Q: How does a binder grip a surface where greasy side chains lie among lysines and glutamates? That is the problem at this largely helical site on an N-acetyltransferase from Litoribacter, where nonpolar patches need covering and charges need partners or water.

The target is: MEAITFKRNLDQSNSSIVAVEQEKEVGRIEFSLQSSKLTINHTEVSPEKRGGELAKTLVFKTKELSEEKNIGIESNCPYAKKVLQKEKE

The starting nanobody is: QVQLVETGGGLVQAGGSLRLSCAASGNISRIIRMGWYRQAPGKQRELVAAIYRGNILEYADSVQGRFTISRDNAKNAVYLQMNSLTPEDTAVYFCNAYRMIYAPGGGSVHYWGQGTQVTVSS

Folding the sequences together gives this model.
């Protein structure tokens, strides 16, 4: 199990949440913030993190942010779109 | 619903250690993250540590290297081992569970324990 810090960079169309492990970026999710919505544009993890839960966790962190701001969330990134639509009962 | 029961708080001298426990019961199948927040007087509640489904561990910068989160899946419990405590760690610590809900019109839900006081004296 690896300890991760998630860091937010909130700058309108150039926003991101970055996953850092031992001072190394191991994943990121990029999005734009507008007054009524958050739009995910890109989701990426390092090769050694593929097939695990980090990419999905980045999507969850971004959804949590949209809920804190009381705005909607959508995605231009196919992976994140699938994650946001996939959670069925 | 989800019930969270915290134990392990108390008074300890600086440099000491405490271990917090949180047991979850109820409808827990959709919990994606469990963890600990803390709130000191006059400050906002802040995330301390969390463990996600898939064993991703998250820590606040201020506790990295001193605190360790772990879980026991058989007991649906999470633990926070707090070492090298300082007076700045004094706060009420709350167990938290986060459930994501995707349904149209539905929002994700935080569940909270009642909190346990941790006091670190110099």
């Amino acid at each position: 199990m690896e300890a991760i810090t998630f860091k937010r960079n909130l700058d309108q169309s150039n926003s991101s949440i970055v996953a850092v492990e031992q001072e190394k970026e191991v994943g990121r999710i990029e999005f734009s913030l507008q007054s009524s919505k958050l739009t995910i544009n890109h989701t990426e993890v390092s090769p050694e993190k593929r097939g695990g839960e980090l990419a999905k966790t980045l999507v969850f962190k971004t959804k949590e942010l949209s809920e804190e701001k009381n705005i909607g969330i959508e995605s231009n990134c196919p992976y994140a779109k699938k994650v946001l639509q996939k959670e069925k009962e | 619903q989800v019930q969270l029961v915290e134990t392990g708080g108390g008074l300890v001298q600086a440099g000491g250690s405490l271990r917090l426990s949180c047991a979850a019961s109820g409808n827990i199948s959709r919990i994606i993250r469990m963890g600990w927040y803390r709130q000191a007087p006059g400050k906002q509640r802040e995330l301390v540590a969390a463990i996600y489904r898939g064993n991703i561990l998250e820590y606040a910068d201020s506790v990295q290297g001193r605190f360790t989160i772990s879980r026991d899946n058989a007991k649906n419990a999470v633990y926070l081992q707090m070492n090298s405590l300082t007076p700045e760690d004094t706060a009420v610590y709350f167990c938290n569970a986060y459930r994501m809900i995707y349904a149209p019109g539905g929002g994700s839900v935080h569940y909270w324990g009642q909190g346990t006081q941790v006091t670190v004296s110099s």

A: Every structure and binding outcome here comes from a predictive model, and none is measured. Residues are numbered sequentially along each chain, without an antibody numbering scheme. Each candidate carries one mutation in the nanobody and is compared with the parent, the best design so far.

Q: What does R33→E do in CDR1?

A: It is predicted to bind far more weakly. R33 forms a salt bridge with the target's E64 while lying near the like-charged K61. The candidate cannot be placed reliably, but a glutamate would presumably repel E64, outweighing any attraction to K61.

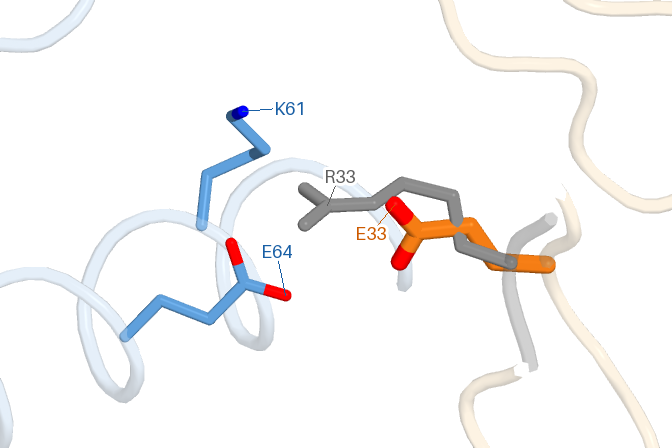
R33→E with the target's K61 and E64, showing the old side chain in gray, the new in orange and target residues in blue. Each close-up shows one of several predicted models, with close polar atoms joined by dashes; the text counts only contacts that most of the models share.

Q: And E58→Q, in CDR2?

A: Predicted affinity falls sharply. E58 rests against the target's F6 and forms a salt bridge with K61. Glutamine keeps the shape without the charge, which suggests the charge matters, though the new binding mode is uncertain.

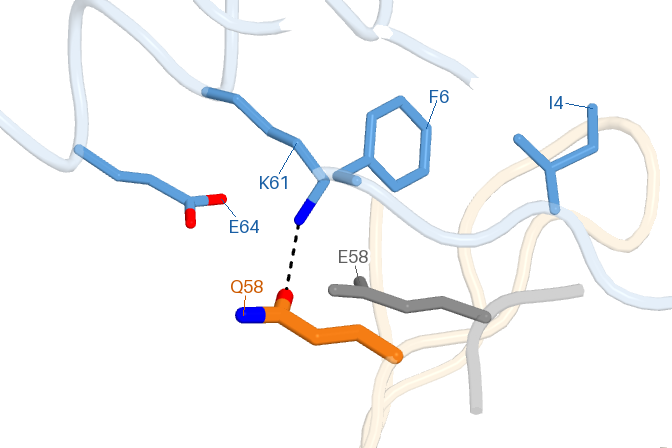
E58→Q with the target's I4, F6, K61 and E64.

Q: How does I56→T fare in the same loop?

A: It ranks lower. I56 nestles against the target's I4, E53 and L54, whereas threonine reaches only I4. The smaller, more polar side chain probably leaves this patch underfilled.

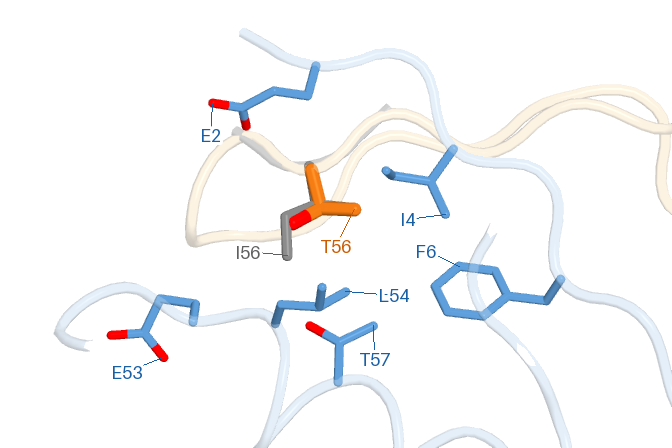
I56→T with the target's I4, E53, L54 and neighbors.

Q: What about E58→L?

A: It comes out far behind in the prediction, with no trustworthy pose. Leucine might suit the ring of the target's F6, but it cannot replace the salt bridge to K61.

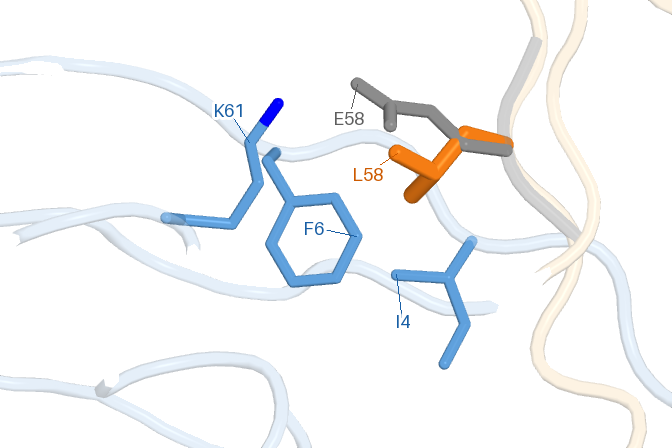
E58→L laid onto the parent's pose, with the target's I4, F6 and K61.

Q: And E58→D?

A: This is predicted to weaken binding greatly, and the model cannot settle on an arrangement. Aspartate keeps the charge but is one carbon shorter. Taken with glutamine and leucine, it implies that the position needs both charge and reach to meet the target's K61.

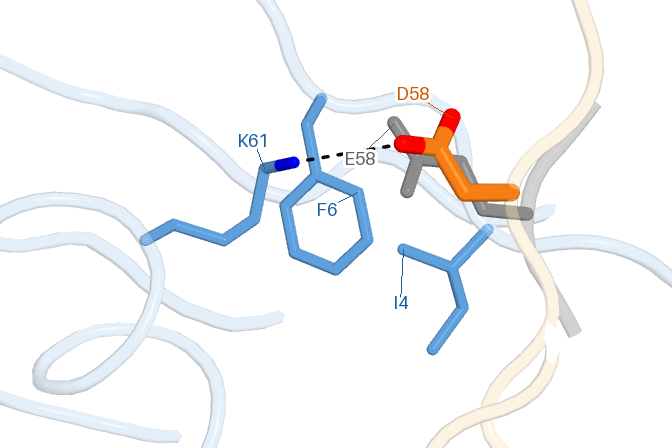
E58→D with the target's I4, F6 and K61.

Q: What happens with I56→K?

A: The candidate ranks much lower. Lysine could in principle pair with the target's E53, but no dependable pose emerges. It likely brings a charge into the space by I4 and L54 that isoleucine fills with hydrocarbon.

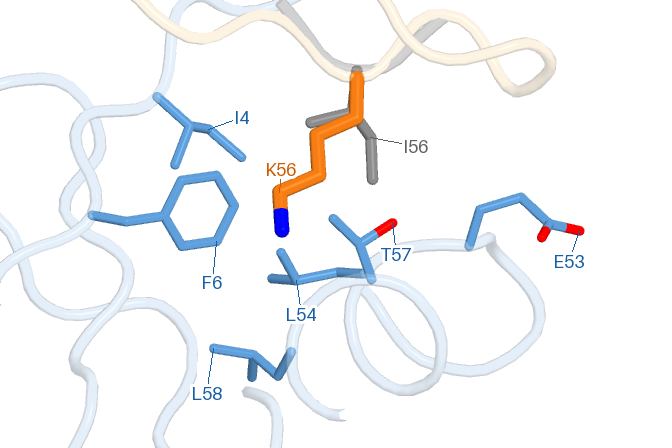
I56→K laid onto the parent's pose, with the target's I4, E53, L54 and neighbors.

Q: What does Y52→F do, also in CDR2?

A: It is predicted to bind more weakly, and its placement is unclear. Y52 lies against the target's T57, and phenylalanine removes only the hydroxyl. That group makes no hydrogen bond to the target in this parent, so the contacts do not explain the drop.

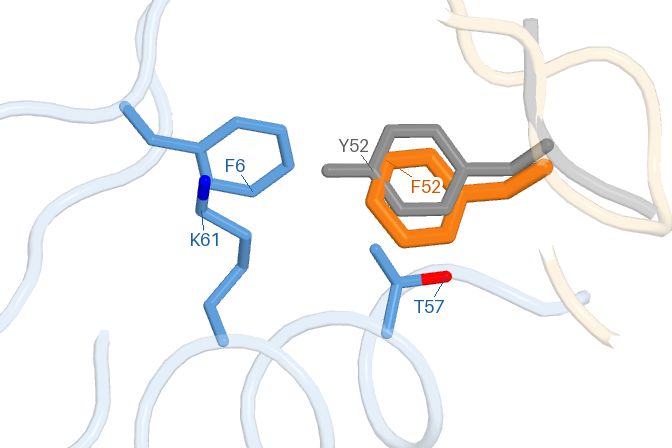
Y52→F with the target's F6, T57 and K61.

Q: How about Y102→R, in CDR3?

A: It ranks about level, so the parent stays. Tyrosine leans on the target's E87, while arginine touches E89 and hydrogen bonds to its backbone. The binder's L57 and M100 gain contacts with the target's A3 and E87 respectively, but the binder's S108 loses its backbone hydrogen bond to E67. These changes may cancel.

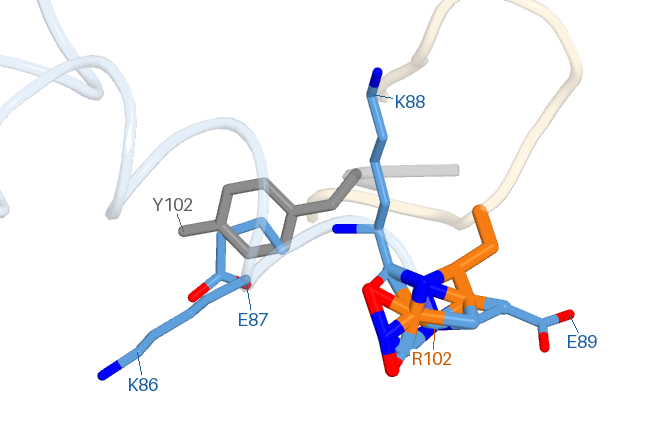
Y102→R with the target's K86 to E89, the parent laid onto the new pose.

Q: And Y52→D?

A: Predicted affinity falls steeply. No reliable complex shows why, but aspartate gives up the ring that meets the target's T57 and adds a charge that is costly to bury. Neither it nor phenylalanine stands in for the whole tyrosine.

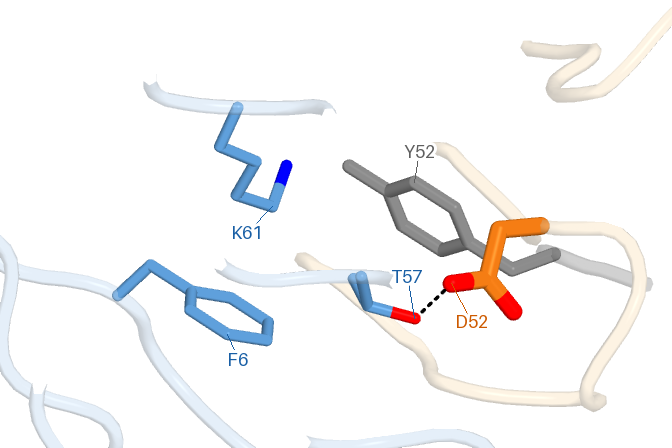
Y52→D with the target's F6, T57 and K61.

Q: What comes of S108→G, in CDR3?

A: It comes out behind in the prediction. S108 hydrogen bonds to the target's E67 through both side chain and backbone. Glycine lacks the hydroxyl and may loosen the loop, although the candidate's pose is too doubtful to confirm either effect.

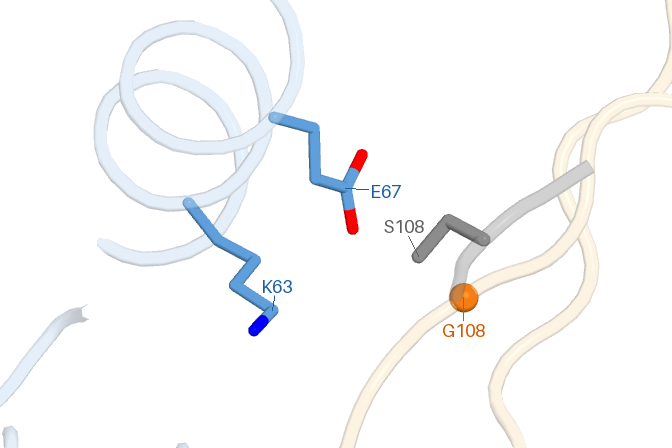
S108→G with the target's K63 and E67.

Q: And Y98→M, in that loop?

A: Predicted binding is essentially unchanged, and the parent is kept. Y98 lies against the target's E64 and hydrogen bonds to E67. Methionine keeps the E64 contact only, so that hydrogen bond appears dispensable.

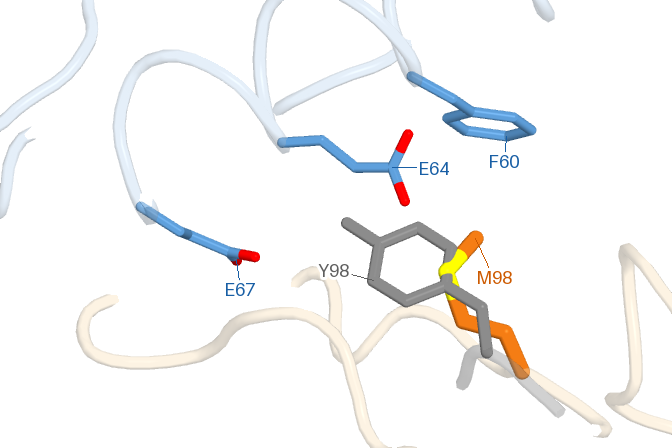
Y98→M with the target's F60, E64 and E67.

Q: What does N55→Y do in CDR2?

A: It is predicted to weaken binding. N55 sits against M1, at the start of the target's chain. A large ring may fit poorly there, though the model gives no firm placement.

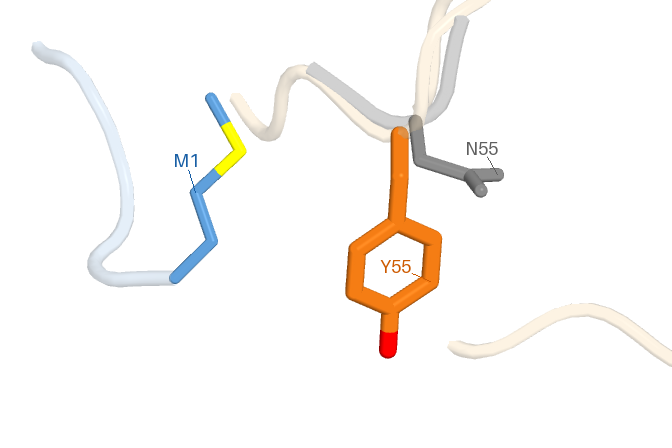
N55→Y with the target's M1.

Q: And N55→L?

A: This ranks far lower, again without a credible pose. Leucine is close to asparagine in size and would seem to suit the target's M1, so neither bulk nor that contact accounts for the result.

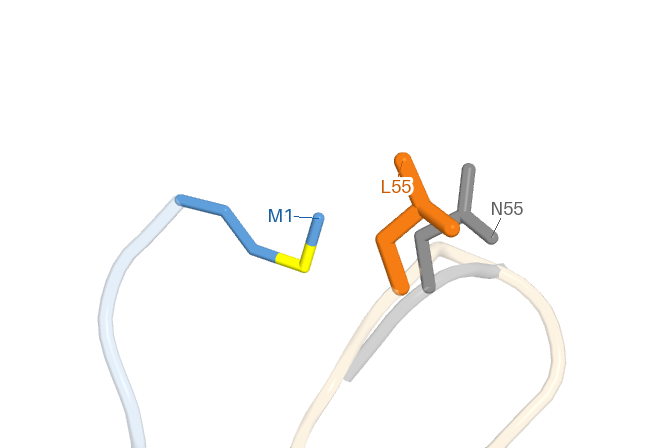
N55→L with the target's M1.

Q: What about N55→S?

A: Predicted affinity falls. Serine only grazes the target's M1, which asparagine contacts more fully. Since aromatic, aliphatic and small polar replacements all trail, asparagine may also help shape the CDR2 turn, as it often does in proteins.

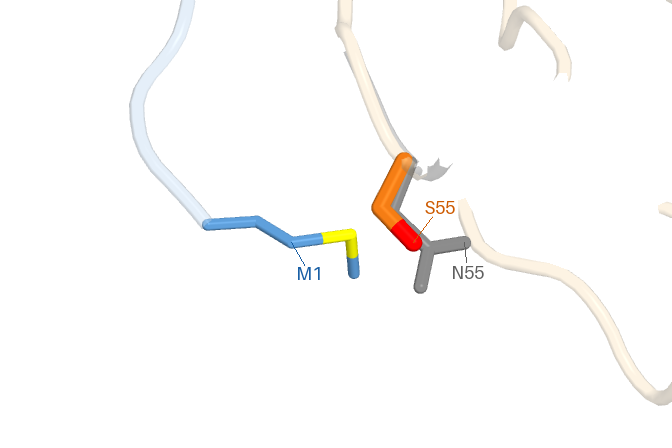
N55→S with the target's M1.

Q: How does Y98→V fare?

A: It is predicted to bind more tightly and becomes the parent. Valine gives up tyrosine's contacts with the target's E64 and E67 and meets F60 instead. The binder's R33 and Y52 also reach F60, and Y52 gains a hydrogen bond to K61. A compact side chain may let the binder settle closer around F60, a contact that the longer methionine does not make.

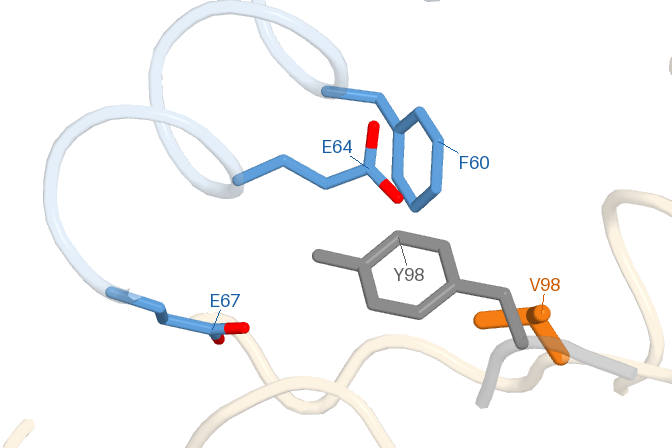
Y98→V with the target's F60, E64 and E67.

Q: With V98 in place, what does G54→H do in CDR2?

A: It ranks lower and is not carried forward. Glycine scarcely reaches the target's E53, and histidine does lie against it. However, the binder's R53 loses its own contact with that glutamate, and Y52 loses the hydrogen bond to K61. The added bulk seems to disturb its neighbors.

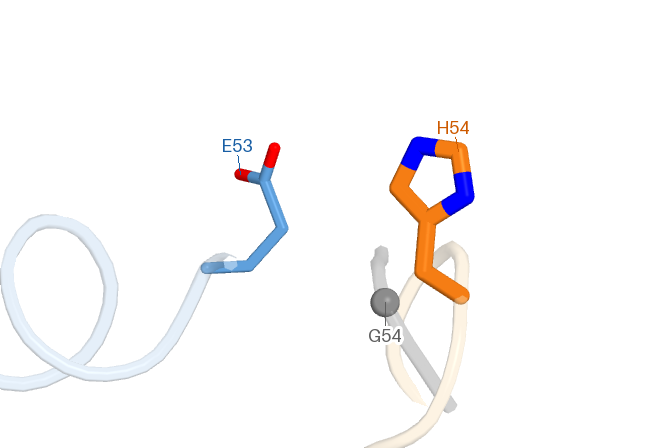
G54→H with the target's E53.

Q: And I32→V, in CDR1?

A: It comes out ahead in the prediction and becomes the parent. Both isoleucine and valine rest on the target's F60, so the contacts leave the gain unexplained. One carbon fewer may simply fit more comfortably.

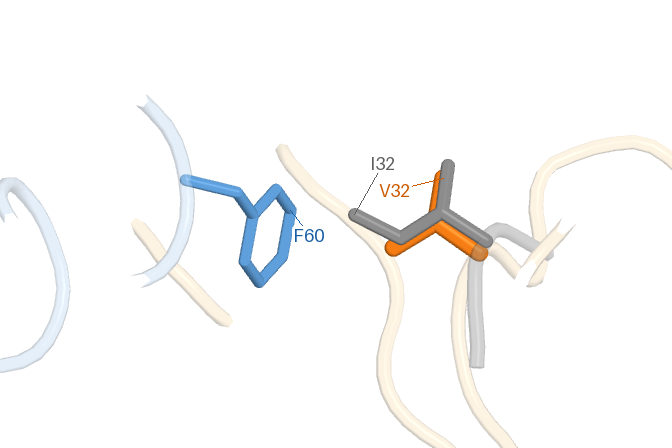
I32→V with the target's F60.

Q: Which design is best overall?

A: The one carrying Y98→V and I32→V. It is predicted to bind far more tightly than the starting nanobody, with moderate confidence in the modelled interface.

Its sequence is: QVQLVETGGGLVQAGGSLRLSCAASGNISRIVRMGWYRQAPGKQRELVAAIYRGNILEYADSVQGRFTISRDNAKNAVYLQMNSLTPEDTAVYFCNAVRMIYAPGGGSVHYWGQGTQVTVSS

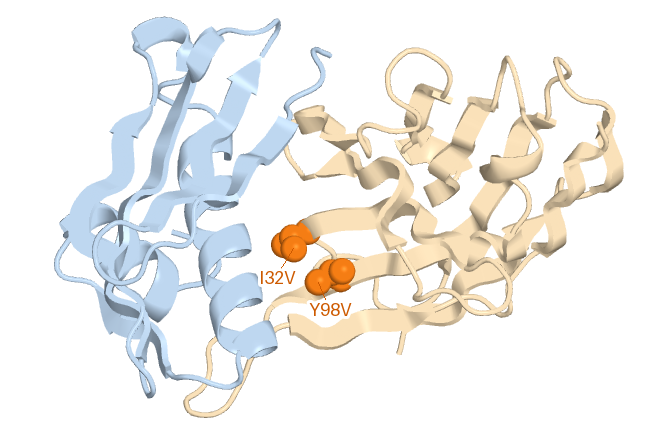
The final complex, with the target in pale blue, the binder in pale orange and side chains that differ from the start as orange spheres.

Q: What does this target want from a binder?

A: The predictions favor compact nonpolar side chains around the target's F60: valine at binder positions 32 and 98, alongside M100. They also favor isoleucine at 56 against the target's I4, F6 and L54, next to the binder's L57, which pairs backbone to backbone with I4.

Among polar contacts, they favor R33 for the target's E64, a full-length glutamate at 58 for K61, tyrosine at 52 for T57 and K61, and serine at 108 for E67. The CDR2 turn does best with G54 and N55, while position 102 accepts tyrosine or arginine.

The changes to avoid, by these predictions, are reversing the charge at 33, neutralizing or shortening E58, putting a polar or charged group at 56, and adding bulk at 54 for a new contact that costs existing ones.